Designing a nanobody against PTPN20

The target was human tyrosine-protein phosphatase non-receptor type 20 (PTPN20).

Target sequence: IMQEFMALELKNLPGEFNSGNQPSNREKNRYRDILPYDSTRVPLGKSKDYINASYIRIVNCGEEYFYIATQGPLLSTIDDFWQMVLENNSNVIAMITREIEGGIIKCYHYWPISLKKPLELKHFRVFLENYQILQYFIIRMFQVVEKSTGTSHSVKQLQFTKWPDHGTPASADSFIKYIRYARKSHLTGPMVVHCSAGIGRTGVFLCVDVVFCAIVKNCSFNIMDIVAQMREQRSGMVQTKEQYHFCYDIVLEV

Starting nanobody, numbered sequentially: EVQLVESGGGVVQPGGSLRLSCAASGFTVSSYELYWYRQAAGIERELIASITSGGSTNYVDSVKGRFTISRDNSENTMYLQMNSLRAEDTGLYYCVKGQRSYYDSRYYLDYWGQGTLVTVSS

This is the structural model for those sequences.
């Protein structure tokens, strides 16, 4: 396991970060050094505007699993985030962070606070229709209305609230249930998955989701290969050796 | 584009007060750690005060109790209230925006304003 992680860390991947490094786009990044590759970044609209987000396509046993891996939205990028979700027809957002952890803002509260007041965006209005608070994650149902057309889109957000400030969860059980629920909830478009930077916990989620799908289909899988595919499309996916080990721990429990 | 525009500097007598403003554009002041630096003639820029995205403040000992950093999120503006000014407070005051590095967990001082001059003289 550790030899596999070190091999992934040493691999020199070609790729450029020109769009994220443009002066006008640097402020759209939560972290100065976590950027999407130019070749896999998610474009916004016809002008292909910038958001810190990457398409991730993972192939296993002839099946393709499609995701958007992204940072936790900034206050200034909330409109861009919802535009991305709708333009890609995504119906599931997996959020693997609390808004504030250890006194540090990890992700802005990008959704409507209450059932009474929608979130008013430039081109959209986001309504919270329903929510359910479980022991380990929160389910939120949104209706997103495009102002110009009146067209409505349903989006389910799943916020995992039990990832510890340091390391990985001691028990994999709650995270397993979370991932299975997210996959069951998926209907359209790539699953949008984020934490704070969109590489660590996000990478674990993607890896484990692909493995679970492989197990259901009685297909083989290789965690090192899955992580390698992700890292070709967003730099640094599955950030730490502890997170990499946790992917194996989860698989052994199933 | 990120811009930081300082104002409110001027000439004031010792013991007086000034309020500096930093109007921000291209980013949201509530999302970043922000700083006031000052530079006296012939001296390196020094940190005076900071405010985190969560609102926690910090001050260098020489200004603690006299200076107050604050922000107004609705106006997208940061402030520095300077009371009980002394001659040694004379200098060019800069508004600075930090950008966090994920891998080393440091804030890098990527964006600086042009500065506003404060002169404390009798």
């Amino acid at each position: 396991i550790m030899q596999e992680f070190m091999a992934l860390e040493l691999k020199n991947l070609p790729g450029e970060f020109n769009s994220g490094n443009q002066p006008s786009n640097r402020e759209k990044n939560r972290y100065r050094d976590i950027l999407p590759y130019d070749s896999t970044r998610v474009p916004l609209g016809k002008s292909k505007d910038y958001i810190n987000a990457s398409y991730i396509r993972i192939v296993n046993c002839g099946e393709e699993y499609f995701y958007i891996a992204t940072q936790g939205p900034l206050l200034s990028t909330i409109d861009d985030f919802w535009q991305m979700v709708l333009e890609n027809n995504s119906n599931v957002i997996a959020m693997i962070t609390r808004e504030i952890e250890g006194g540090i803002i990890k992700c802005y509260h990008y959704w409507p606070i209450s059932l009474k007041k929608p979130l008013e965006l430039k081109h959209f209005r986001v309504f919270l229709e329903n929510y359910q608070i479980l022991q380990y994650f929160i389910i939120r149902m949104f209706q997103v209305v495009e102002k110009s057309t009146g067209t409505s889109h349903s989006v389910k957000q799943l916020q995992f609230t039990k990832w510890p400030d340091h390391g990985t969860p001691a028990s994999a059980d709650s995270f397993i249930k979370y991932i299975r629920y997210a996959r069951k909830s998926h209907l359209t478009g790539p699953m949008v998955v984020h934490c704070s930077a969109g590489i660590g916990r996000t990478g674990v989620f993607l890896c484990v989701d692909v493995v679970f799908c492989a197990i259901v289909k009685n297909c083989s899988f290789n965690i090192m290969d899955i992580v390698a595919q992700m890292r070709e499309q967003r730099s640094g996916m599955v950030q730490t050796k502890e997170q990499y080990h946790f992917c194996y721990d989860i698989v052994l429990e199933v | 584009e990120v811009q930081l525009v300082e104002s409110g500097g001027g000439v004031v007598q010792p013991g007086g007060s000034l309020r500096l403003s930093c109007a921000a554009s291209g980013f949201t002041v509530s999302s970043y750690e922000l700083y006031w630096y000052r530079q006296a003639a012939g001296i390196e820029r020094e940190l005076i005060a900071s405010i985190t995205s969560g609102g926690s403040t910090n001050y260098v000992d020489s200004v603690k109790g006299r200076f107050t950093i604050s922000r107004d999120n609705s106006e997208n503006t940061m402030y520095l209230q300077m009371n009980s000014l002394r001659a040694e407070d004379t200098g060019l005051y800069y508004c600075v925006k930090g950008q966090r590095s994920y891998y080393d967990s440091r804030y890098y001082l990527d964006y600086w304003g042009q500065g506003t001059l404060v002169t404390v003289s009798s």

All structures and binding effects described here were computed, and none was measured.

The first mutant changed binder Ser31 to Glu, Gln99 to Tyr and Tyr108 to His. Ser31 had no stable contact, the other two lay against target Arg32, and Gln99 also hydrogen-bonded to the target's Asn29 backbone. Predicted affinity stayed about where it was, so the starting design remained the current lead. Glu31 reached target Leu74, Leu75 and Ser76, perhaps offsetting the loss of the Asn29 bond and of packing at binder position 108.

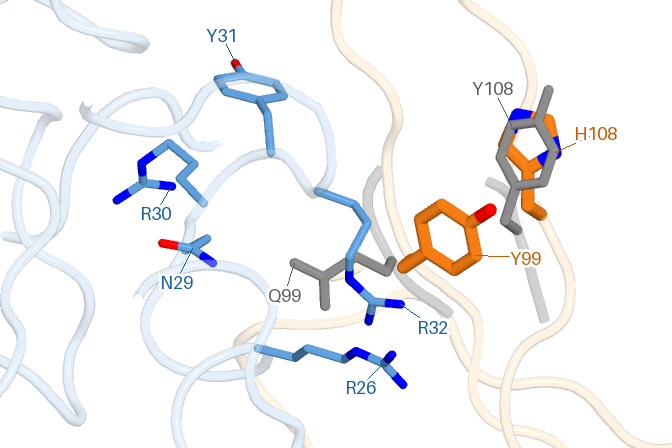
Gln99 to Tyr and Tyr108 to His near target Asn29 and Arg32, with old side chains gray, new ones orange and target residues blue. In every panel, a dashed line is a polar contact in that particular model; the text counts only contacts that most of the models share.

Next came Thr28 to Ile in CDR1 and Gly54 to Arg in CDR2. Thr28 had grazed target Leu75, while Gly54 had no partner. This mutant was expected to bind slightly more tightly, and it became the current lead. Ile28 settled against target Tyr108 and Arg54 made no lasting contact, so hydrophobic packing may have helped, although neither substitution was tested alone.

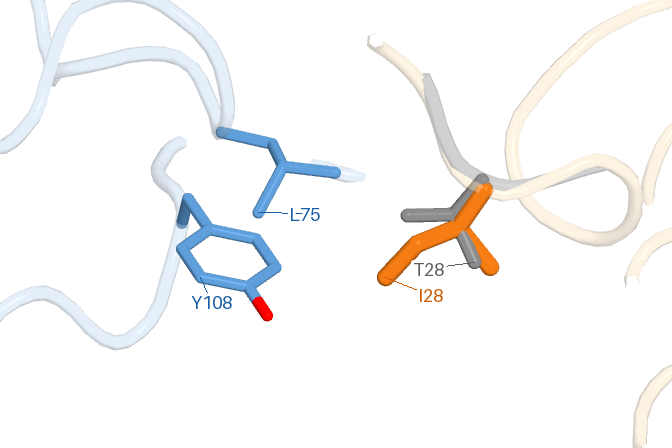
Thr28 to Ile near target Leu75 and Tyr108, with the old binder overlaid on the new pose.

In CDR3, Arg100 to Phe was paired with Tyr102 to Leu. Arg100 had rested on target Tyr31 and bonded backbone to backbone with Arg32. Tyr102 had nestled among target Tyr31, Ile34, Ala197, Ile199 and Gln239, hydrogen-bonding to the last. The mutant was predicted to bind far more weakly than the current lead. It could not be placed reliably, plausibly because leucine lacks tyrosine's broad ring and hydroxyl, though Phe100 may share the blame.

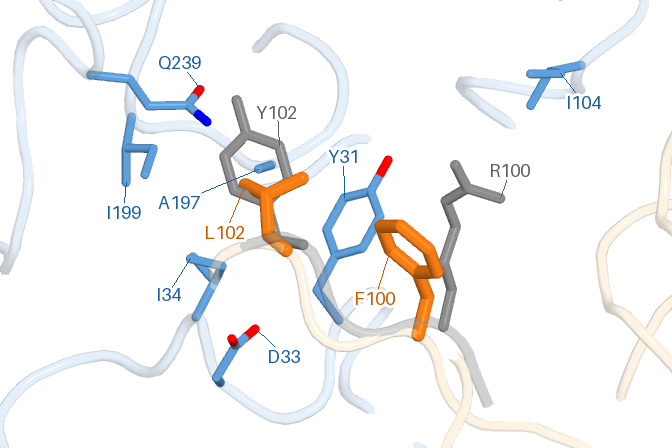
Tyr102 to Leu and Arg100 to Phe near target Tyr31, Ile34 and Gln239.

Another mutant combined Ile28 to Thr, Arg54 to Gly and Gln99 to Tyr. Ile28 had touched target Tyr108, and Gln99 target Asn29 and Arg32. The combination seemed to diminish predicted affinity. No trustworthy pose emerged to show why.

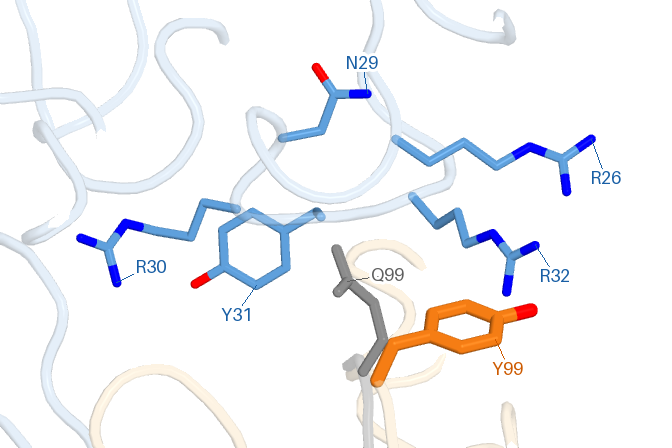
Gln99 to Tyr near target Asn29 and Arg32.

Ile28 to Thr was then joined by Arg54 to Ser and Tyr111 to His. Tyr111, in CDR3, had leaned on target Glu27 and hydrogen-bonded to the backbones of target Arg26 and Glu27. The predicted effect on affinity was detrimental. The pose was uncertain, leaving the cause unresolved.

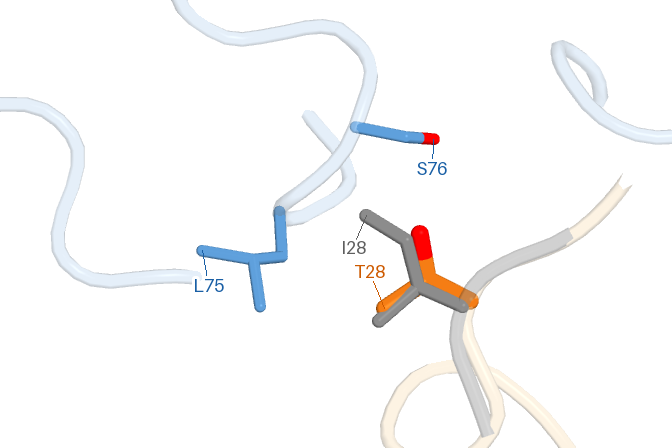
Ile28 to Thr near target Leu75 and Ser76, with the old binder overlaid on the new pose.

The next mutant carried Ser31 to Glu and Gln99 to Tyr. In the current lead, Ser31 touched target Ile105, and Gln99 held target Asn29 and Arg32. Computed affinity rose slightly, and both substitutions were kept. The pose shifted: Glu31 lay along target Leu74 and Leu75 and hydrogen-bonded to the Leu75 and Ser76 backbones and the Ser76 side chain. A carboxylate accepts bonds from amides and hydroxyls, which probably suited this loop. Tyr99 retained the Arg32 packing, binder Ile28 moved to target Ser76, and binder Tyr32 bonded to target Glu27.

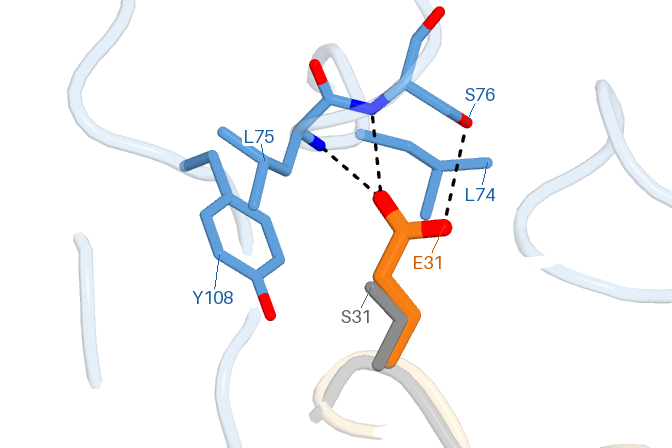
Ser31 to Glu near target Leu74, Leu75 and Ser76, with the old binder overlaid on the new pose.

Ser30 to Arg and Ser101 to Thr followed. Ser30 had brushed target Leu75, and Ser101 had hydrogen-bonded to target Asp33. One would expect about equally tight binding, and the current lead stood. Arg30 gained a hydrogen bond to target Tyr108 while Thr101 exchanged the Asp33 bond for packing, apparently an even trade.

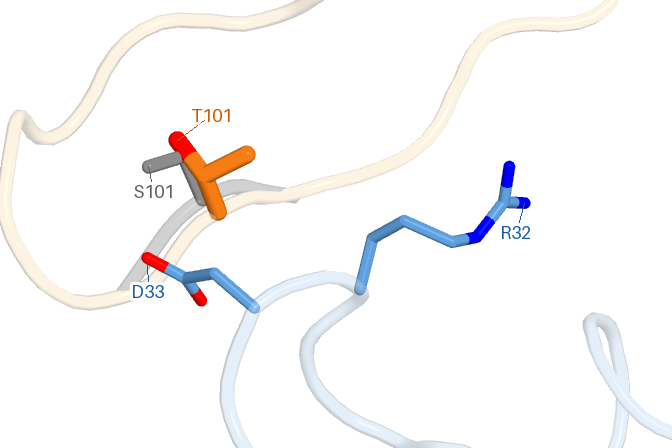
Ser101 to Thr near target Arg32 and Asp33.

Glu31 to Val, tested alone, replaced the residue bonded to target Leu75 and Ser76. This mutant was predicted to show far weaker binding than the current lead. It had no dependable pose, but valine's short, nonpolar side chain cannot accept hydrogen bonds, a likely cause.

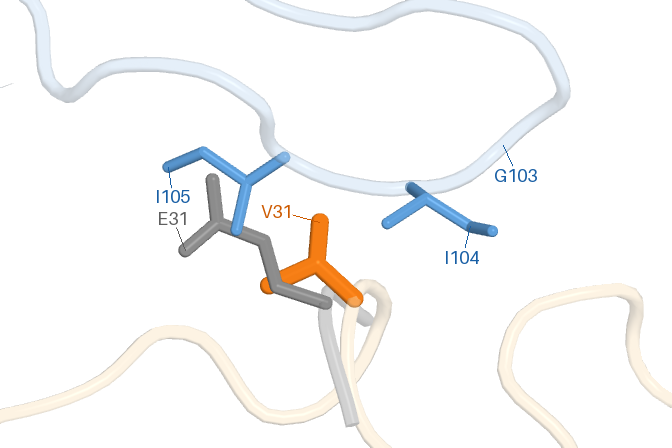
Glu31 to Val near target Gly103, Ile104 and Ile105, with the old binder overlaid on the new pose.

Val60 to Ala in the framework and Tyr107 to Trp in CDR3 altered two residues without stable target contacts. The pair seemed to enhance predicted affinity greatly and was carried forward. Neither new residue engaged the target. Binder Tyr32 and Lys97 gained packing against target Glu27, and Tyr32 lost a hydrogen bond to it, but these small shifts did not explain so large a gain.

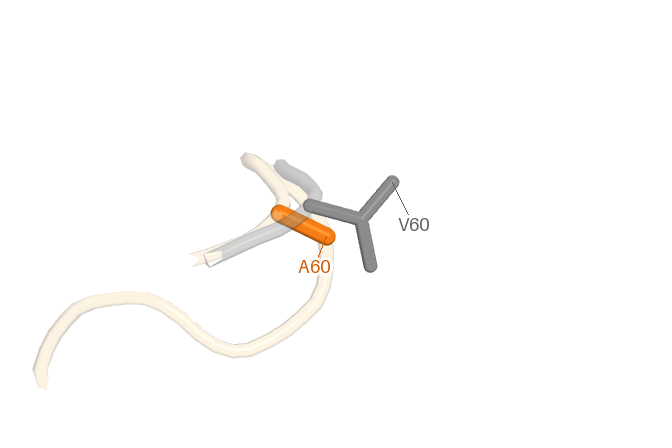
Val60 to Ala, with no target residue close enough to draw.

Ile28 to His and Glu31 to Leu changed two residues that both contacted target Leu75 and Ser76. The expected effect on affinity was strongly detrimental. The binder's placement was unclear. As with valine, losing the carboxylate at position 31 could account for this, though His28 may have contributed.

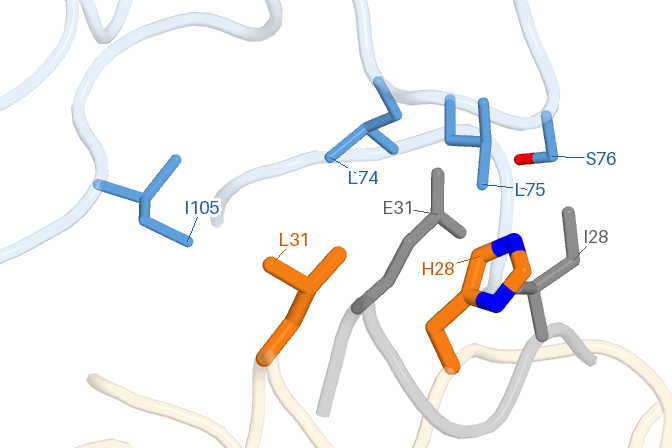
Glu31 to Leu and Ile28 to His near target Leu74, Leu75 and Ser76.

Ile28 to Thr and Arg54 to Ser were next tried as a pair. Ile28 lay against target Leu75 and Ser76, and Arg54 by now rested on target Ile100 and Ile105. Modelled affinity fell. Thr28 only skimmed its neighbors, and Ser54 bonded to the target's Gly103 backbone instead of covering the isoleucines. Shrinking both side chains at once may have cost too much packing.

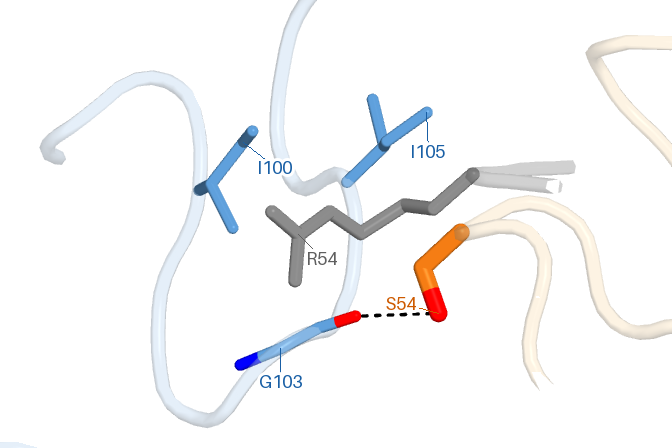
Arg54 to Ser near target Ile100, Gly103 and Ile105.

Ser101 to Thr, on its own, revisited the serine bonded to target Asp33. One would expect this mutant to bind about as tightly as the current lead, and it was not kept. Packing again replaced the hydrogen bond, suggesting that bond was dispensable, and binder Tyr103 shifted its packing from target Asp33 to Ile199.

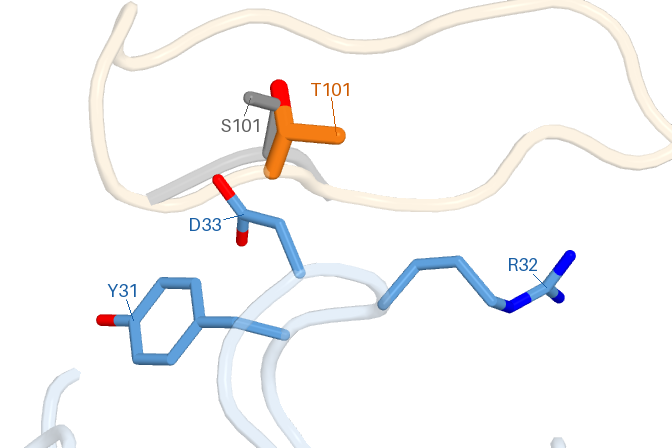
Ser101 to Thr near target Tyr31, Arg32 and Asp33.

Ser101 to Thr was then combined with Ser53 to Asp, at a CDR2 position just within reach of target Ile105. This mutant was predicted to bind more strongly, and it became the current lead. Asp53 pressed against Ile105, and Thr101 against target Asp33. Since Thr101 alone was neutral, the gain pointed to Asp53, perhaps through closer contact, although a charged residue is not an obvious partner for isoleucine.

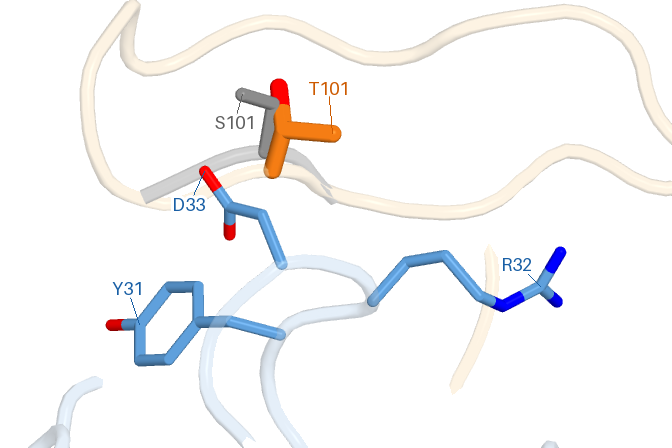
Ser101 to Thr beside target Tyr31, Arg32 and Asp33.

In CDR1, Gly26 to Asn accompanied Ile28 to Tyr. Gly26 had grazed target Glu27, and Ile28 had covered target Leu75 and Ser76. The pair seemed to leave predicted affinity intact and was not adopted. Both new residues kept much the same contacts, so extra bulk apparently added little.

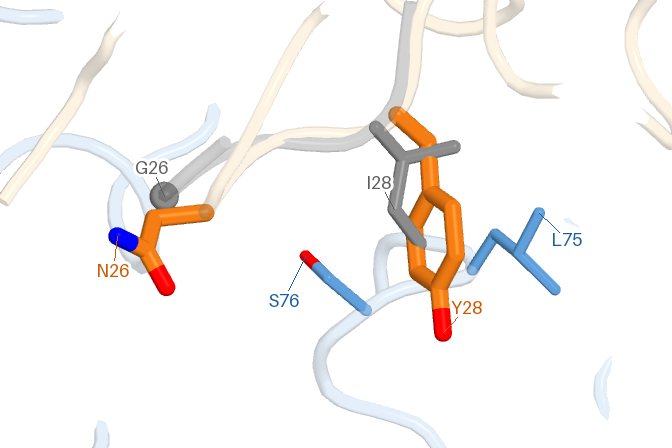
Ile28 to Tyr and Gly26 to Asn near target Leu75 and Ser76.

Ile28 to Thr alone placed a smaller residue where isoleucine met target Leu75 and Ser76. No appreciable effect on affinity was predicted, and Ile28 stayed. Thr28 made only glancing contact, suggesting that close packing here was optional in this background.

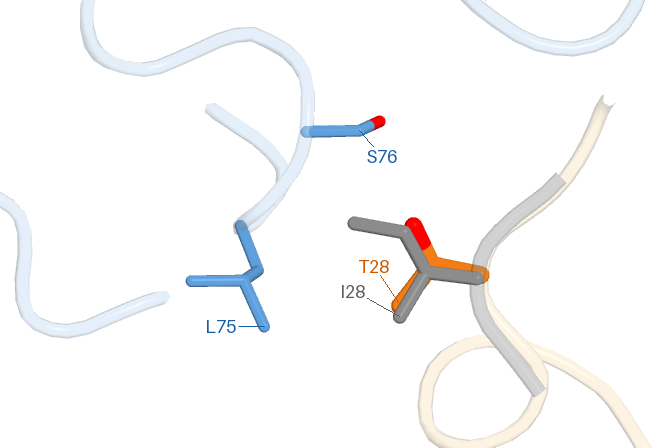
Ile28 to Thr near target Leu75 and Ser76.

Another mutant combined Ser30 to Arg, Arg54 to Ser and Tyr111 to Val. Ser30 had lightly touched target Leu75, and Tyr111 target Arg26 and Glu27. Arg54 had spanned target Ile100, Gly103 and Ile105, bonding to the Gly103 backbone. Predicted affinity stayed about level, and the current lead was retained. Ser54 kept only faint contact and Val111 none, while Arg30 lay against target Tyr108, possibly compensating.

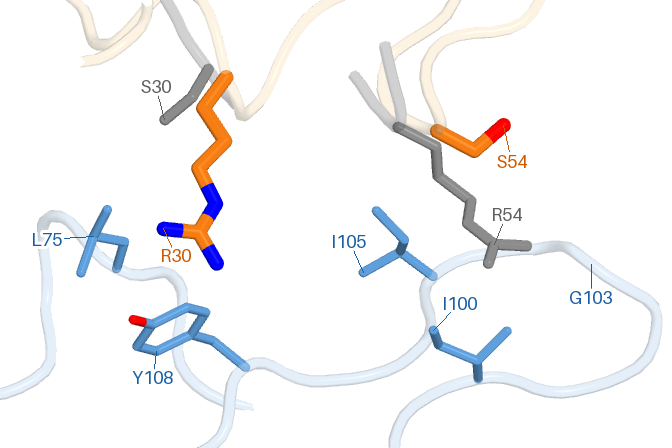
Arg54 to Ser and Ser30 to Arg near target Leu75, Ile100, Ile105 and Tyr108.

The best design carried Thr28 to Ile, Ser31 to Glu, Ser53 to Asp, Gly54 to Arg, Val60 to Ala, Gln99 to Tyr, Ser101 to Thr and Tyr107 to Trp. Its interface was modelled with confidence, and it was predicted to bind far better than the start.

Final sequence: EVQLVESGGGVVQPGGSLRLSCAASGFIVSEYELYWYRQAAGIERELIASITDRGSTNYADSVKGRFTISRDNSENTMYLQMNSLRAEDTGLYYCVKGYRTYYDSRWYLDYWGQGTLVTVSS

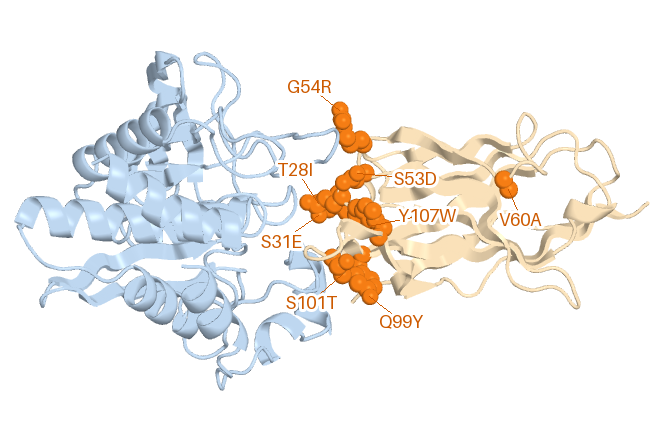
The final complex, with the target pale blue, the binder pale orange and substituted side chains as orange spheres.

The predictions favored a CDR3 running along target Tyr31 to Ile34, with binder Arg100 and Tyr103 making backbone bonds, Tyr102 filling the pocket beside target Ile199 and Gln239, and binder Lys97 and Asp110 forming salt bridges to target Glu27 and Arg32. In CDR1 they favored glutamate at position 31 to accept hydrogen bonds from target Leu75 and Ser76. In CDR2 they favored Asp53 and, less firmly, a long Arg54 against target Ile105. Binder Ala60 and Trp107 were favored as a pair, for reasons the contacts did not reveal.

Binder position 101 accepted serine or threonine, and position 28 accepted isoleucine, threonine or tyrosine in the final background. The predictions argued against valine or leucine at position 31, replacing Arg100 and Tyr102 together, and shrinking positions 28 and 54 at the same time.